# Nanobody substitutions against a clostridial TIGR04540 family protein

The target was a TIGR04540 family protein from Clostridia.

Target sequence: MRKVYKNPKELATCLKDLVDLYLDDLMTYEKLEEKVSKIVEANKNSIYKNEVINTKLANVLGDLRIDVINKIVKEKN

Starting nanobody (VHH), numbered sequentially along the chain: EVQLLESGGGLVQPGGSLRLSCAASGFTVEFFRMSWVRQAPGKGPEWVSAIKFGTGSTDYADSVKGRFTISRDNSKNTLYLQMNSLRAEDTAVYYCAKHIYHRPYIFRFRGQGTLVTVSS

All structures and binding effects described here were computed rather than measured.

## CDR3 and CDR1 around the target's Tyr22 to Asp24

Step 1 made the substitution Y101R in CDR3. The binder's Tyr101 lay against the target's Leu23 and Leu64, and its backbone formed hydrogen bonds with Asp24 and the Leu23 backbone. The variant scored below the starting design and was set aside. It could not be placed reliably on the target, perhaps because a charged, flexible arginine was a poor partner for two leucines.

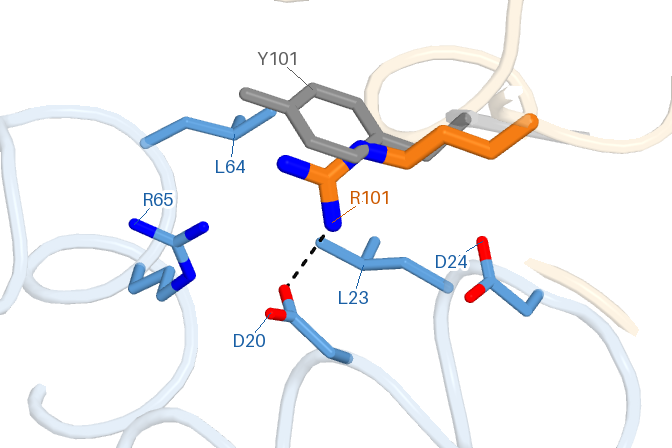
Y101R near the target's Leu23, Asp24 and Leu64, with the old side chain in gray, the new one in orange and target residues in blue. Dashes in these pictures mark polar contacts in a single prediction; the text counts only contacts that most of the models share.

Step 2 introduced T28H in CDR1, where Thr28 touched the target's Lys71 and made a backbone hydrogen bond to Tyr22. The substitution was predicted to boost binding greatly and was carried forward. His28 kept both contacts and reached the target's Tyr29, while the binder's Glu30 gained a salt bridge with Lys71. The ring probably covered surface that threonine was too short to reach, and the new charge pair may have added to the gain.

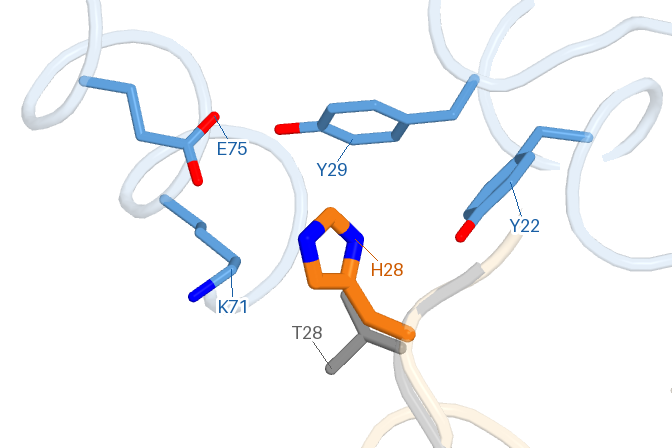
T28H beside the target's Tyr22, Tyr29 and Lys71.

Step 3 combined Y101L, at the two target leucines, with H102F. The binder's His102 rested on the target's Asp20 and Asp24, hydrogen bonding to the latter through both backbone and side chain. The pair scored far below the best design so far. Leu101 touched only Leu23, Phe102 stayed against both aspartates, and neither retained a hydrogen bond. Either substitution could have been responsible.

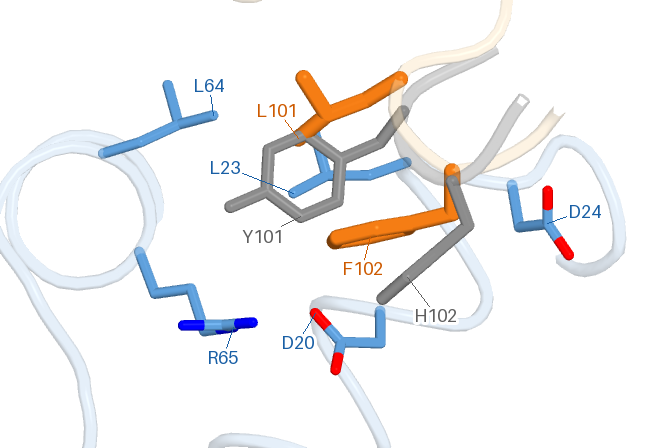
Y101L and H102F with the target's Asp20, Leu23, Asp24 and Leu64.

Step 4 tested Y101H alone, again replacing the ring that spanned the target's Leu23 and Leu64. This variant was predicted to bind much more weakly. His101 kept Leu23 but lost Leu64 and both backbone hydrogen bonds, suggesting that a smaller, more polar ring seated the loop less well.

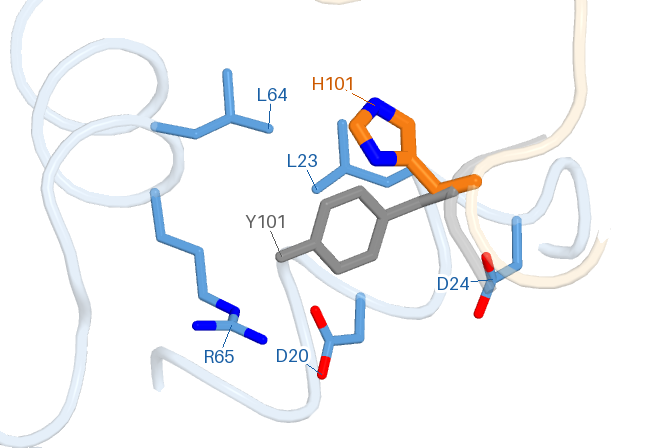
Y101H near the target's Leu23, Asp24 and Leu64.

Step 5 paired E30D, which shortened the salt-bridge partner of the target's Lys71, with Y101P at the leucine contact. The combination was predicted to be severely damaging, and no dependable binding geometry emerged. Proline lacks both an aromatic ring and a backbone NH, a plausible cause, although its effect could not be separated from that of Asp30.

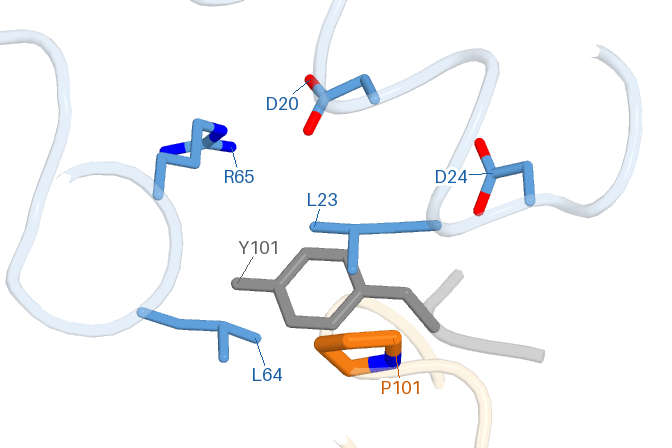
Y101P with the target's Leu23, Asp24 and Leu64.

## The loops facing the target's Leu64 and acidic patch

Step 6 made F53A in CDR2 and I100R in CDR3. Phe53 had contacted the target's Leu64, and Ile100 its Asp24 and Asp25. The variant was predicted to bind more tightly, so both substitutions joined T28H. Each new residue kept the partners of the old one. Arginine's positive charge may have suited the aspartates, but it formed no salt bridge in the model, and neither substitution was tested alone.

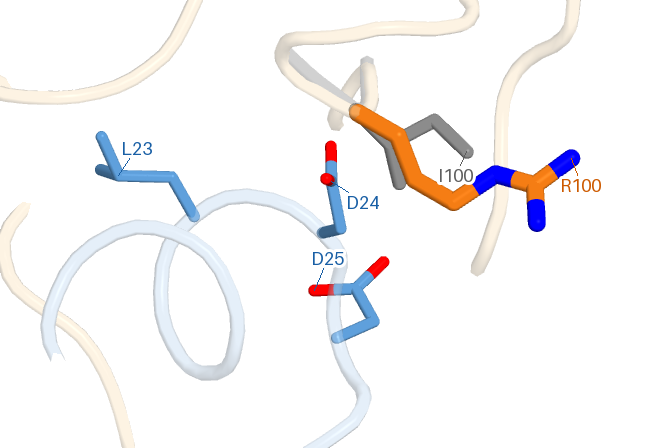
I100R beside the target's Leu23, Asp24 and Asp25.

Step 7, Y101F, removed the hydroxyl from the ring lying on the target's Leu23 and Leu64. It was predicted to be tolerated, scoring about level with the best design so far, and Tyr101 was retained. Phe101 reproduced the packing and both backbone hydrogen bonds, which implied that the six-membered aromatic ring mattered more than the hydroxyl.

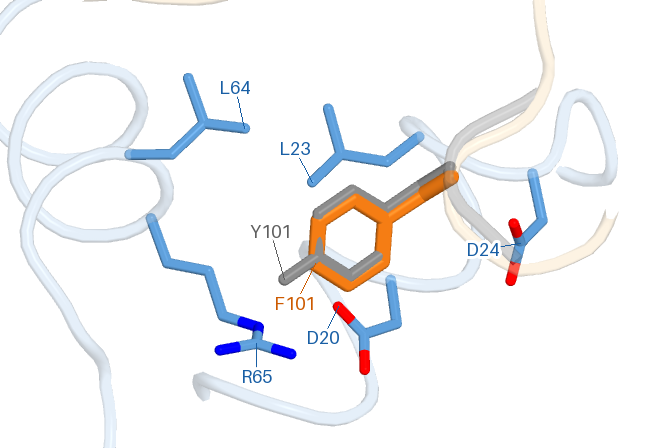
Y101F near the target's Leu23, Asp24 and Leu64.

Step 8 combined Y101H and H102S, changing the residues on the target's leucine pair and on its Asp20 and Asp24. Together they were predicted to diminish binding. The hydrogen bonds survived, but His101 did not reach Leu64 and Ser102 did not reach Asp20. Hydrogen bonding apparently could not make up for the missing packing.

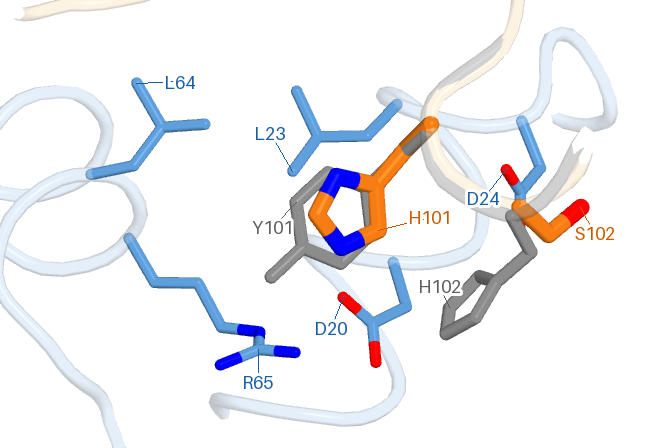
Y101H and H102S with the target's Asp20, Leu23, Asp24 and Leu64.

Step 9 introduced F31W in CDR1, where Phe31 sat against Leu64, Asp67, Val68 and Lys71 on a target helix. The substitution was predicted to destabilize the complex greatly. Trp31 gained the target's Tyr22 and Tyr29 but left Asp67, and the binder's His28 lost its hydrogen bond to Tyr22. The bulkier ring probably displaced the neighboring part of the loop.

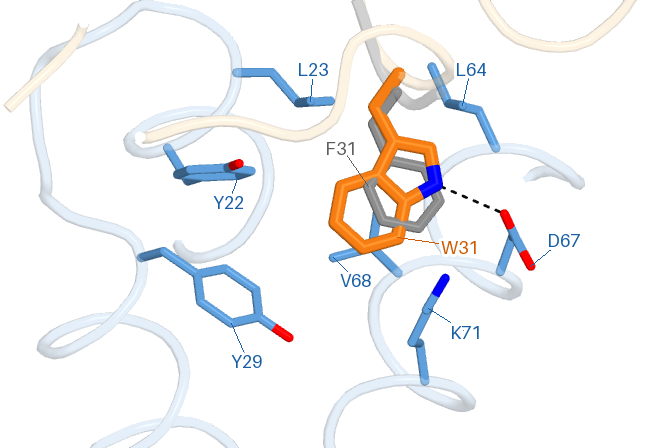
F31W among the target's Tyr22, Tyr29, Leu64, Asp67, Val68 and Lys71.

## The flanks of CDR3 and the CDR2 loop

Step 10 made F107P at a CDR3 position with no persistent target contact. The variant scored above the best design so far and replaced it. Pro107 made no lasting contact either, so its own contacts did not explain the gain. Proline may have restricted the loop to a favorable shape, and in this design the binder's Tyr101 also touched the target's Arg65.

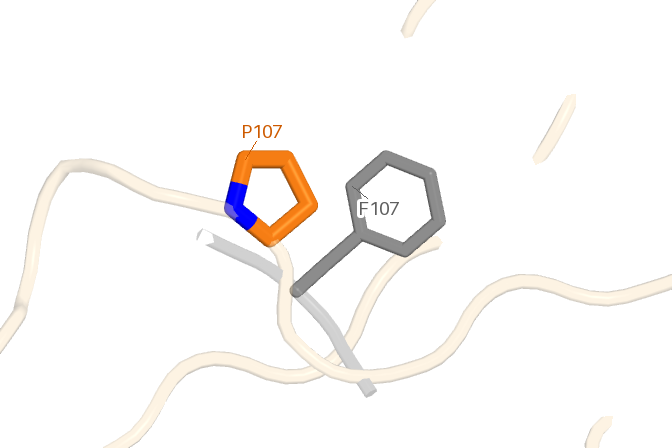
F107P, with no target residue near enough to be drawn.

Step 11 combined R100Y and F109R in CDR3. Arg100 had lain against the target's Asp24 and Asp25, and Phe109 against Asp25. Binding was predicted to be much weaker. Tyr100 kept only Asp25, Arg109 merely grazed it, and the binder's Tyr101 lost its Arg65 contact and its hydrogen bond to Asp24. Moving the positive charge seemed to unsettle the loop, although the cost could not be assigned to either substitution.

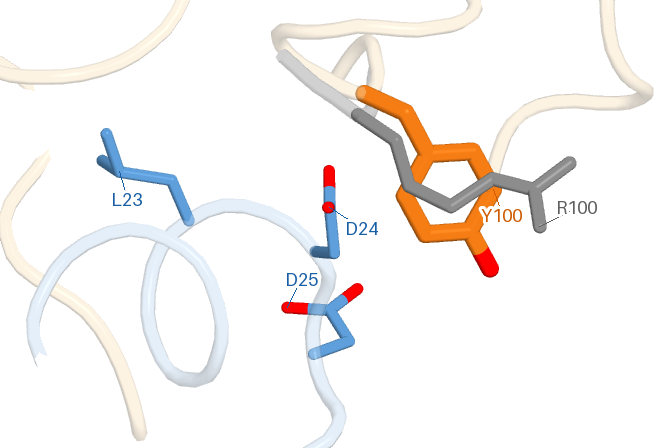
R100Y beside the target's Leu23, Asp24 and Asp25.

Step 12 tested G54I in CDR2, where Gly54 only brushed the target's Leu64. The variant scored below the best design so far. Ile54 settled against Leu64 and Asp67, but the binder's Ala53 lost Leu64 and its Tyr101 lost Arg65. The added bulk probably made its own contacts at the expense of others.

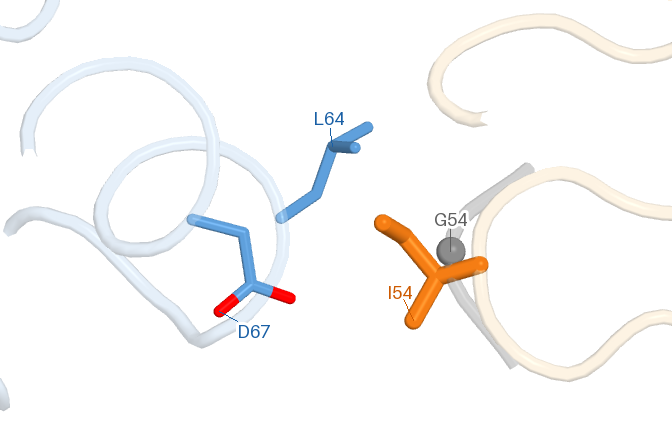
G54I near the target's Leu64 and Asp67.

## Side chains along the target's helices and Asp25

Step 13 paired F32M in CDR1 with R108Y in CDR3. Phe32 had contacted the target's Tyr22 and Leu23, and Arg108 its Asp25. The pair was predicted to diminish binding sharply. Both new residues kept the same partners, so the contacts offered no explanation. The loss of a rigid ring at 32, or of a positive charge near Asp25, remained possible causes.

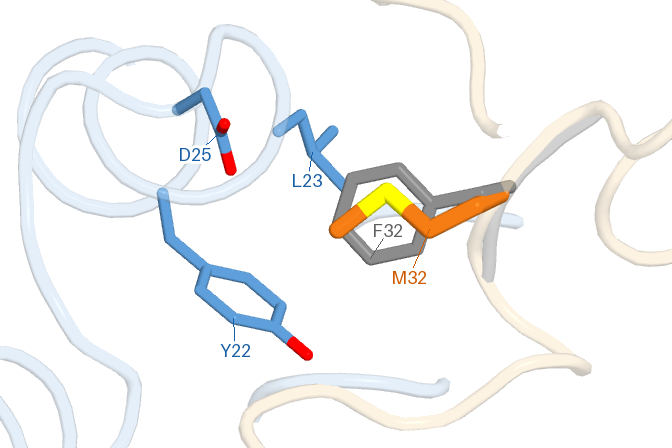
F32M with the target's Tyr22, Leu23 and Asp25.

Step 14, R100G, removed the side chain that lay along the target's Asp24 and Asp25. It was predicted to be highly damaging. Gly100 made only glancing contact with Leu23 and Asp25, and the binder's Tyr101 and His102 both lost their backbone hydrogen bonds to Asp24. A new salt bridge from the binder's Arg108 to Asp25 did not compensate. Glycine likely left the loop too flexible and poorly supported.

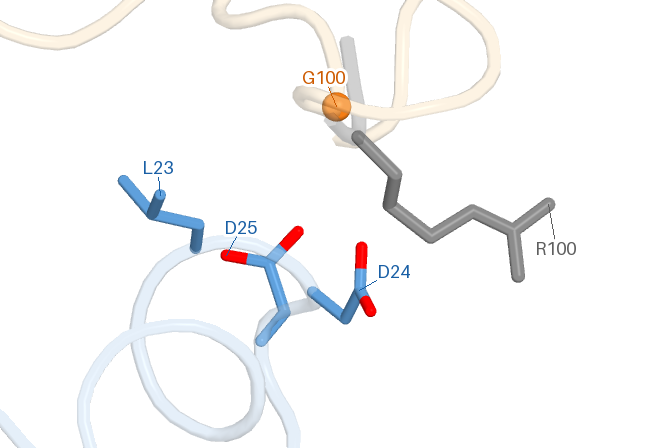
R100G near the target's Leu23, Asp24 and Asp25.

Step 15 made F31E, replacing the ring that met the target's Leu64, Asp67, Val68 and Lys71. The variant scored far below the best design so far, and its position on the target was uncertain. Despite the nearby lysine, a carboxylate was probably ill suited to two hydrophobic side chains and an aspartate.

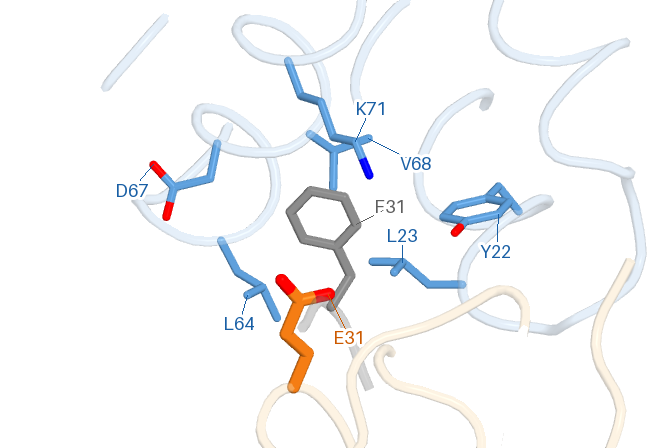
F31E with the target's Leu64, Asp67, Val68 and Lys71.

Step 16 combined F27M in CDR1 with H102N in CDR3. Phe27 had scarcely reached the target's Tyr22, whereas His102 engaged Asp20 and Asp24. The substitutions were predicted to destabilize the complex severely. Met27 remained marginal, and Asn102 kept the hydrogen bonds to Asp24 but lost Asp20. Elsewhere in the binder, His28 lost its bond to Tyr22, Tyr101 left Arg65 and Phe109 left Asp25, although Arg108 gained a salt bridge with Asp25. These scattered changes suggested a broader shift, which either substitution might have caused.

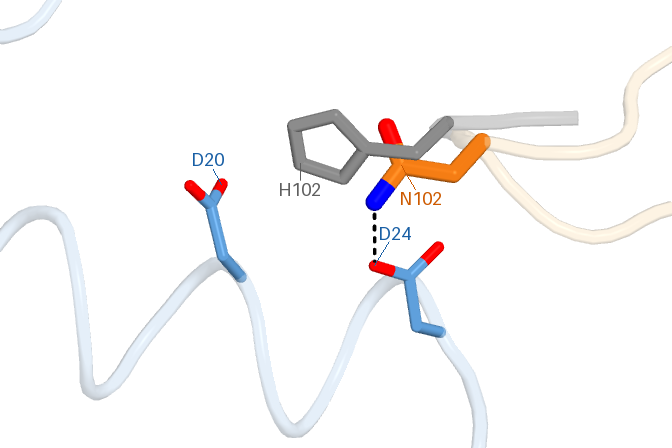
H102N beside the target's Asp20 and Asp24.

## The whole interface

The best design overall carried T28H, F53A, I100R and F107P, and was predicted to bind much more tightly than the starting nanobody.

Final sequence: EVQLLESGGGLVQPGGSLRLSCAASGFHVEFFRMSWVRQAPGKGPEWVSAIKAGTGSTDYADSVKGRFTISRDNSKNTLYLQMNSLRAEDTAVYYCAKHRYHRPYIPRFRGQGTLVTVSS

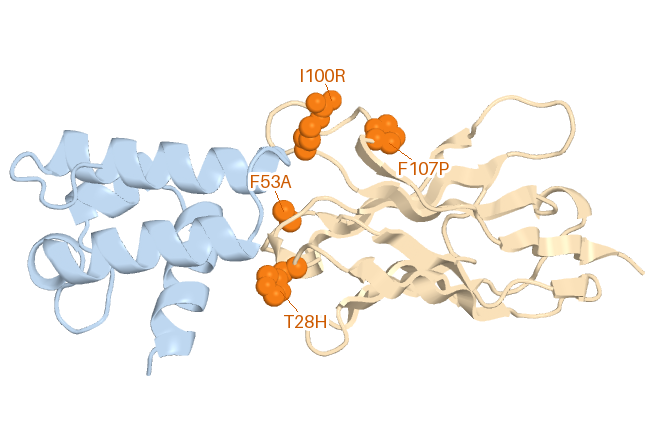
The final complex, with the target in pale blue, the binder in pale orange and side chains that differ from the start as orange spheres.

In CDR1, the predictions favored histidine at 28 against the target's Tyr29 and Lys71, accompanied by Glu30 pairing with Lys71. They preferred phenylalanine at 31, on the target's Leu64 and Val68, over both a larger ring and an acid. Phe32 covered the target's Tyr22 and Leu23, although it was never varied alone. In CDR2, alanine sufficed at 53 when introduced with Arg100, and glycine was preferred to isoleucine at 54.

In CDR3, the predictions favored tyrosine or phenylalanine at 101, bridging the target's Leu23 and Leu64 with the backbone hydrogen bonds intact. The target's acidic patch of Asp20, Asp24 and Asp25 was best met by the binder's Lys98, Arg100, His102, Arg108 and Phe109, with histidine supplying both packing and hydrogen bonds, though most of this evidence came from paired substitutions. Proline at 107 was predicted to be advantageous without steady contact. The predictions argued against glycine at 100, against smaller or charged replacements for the six-membered ring at 101, and against added bulk that gained contacts by disrupting those of its neighbors.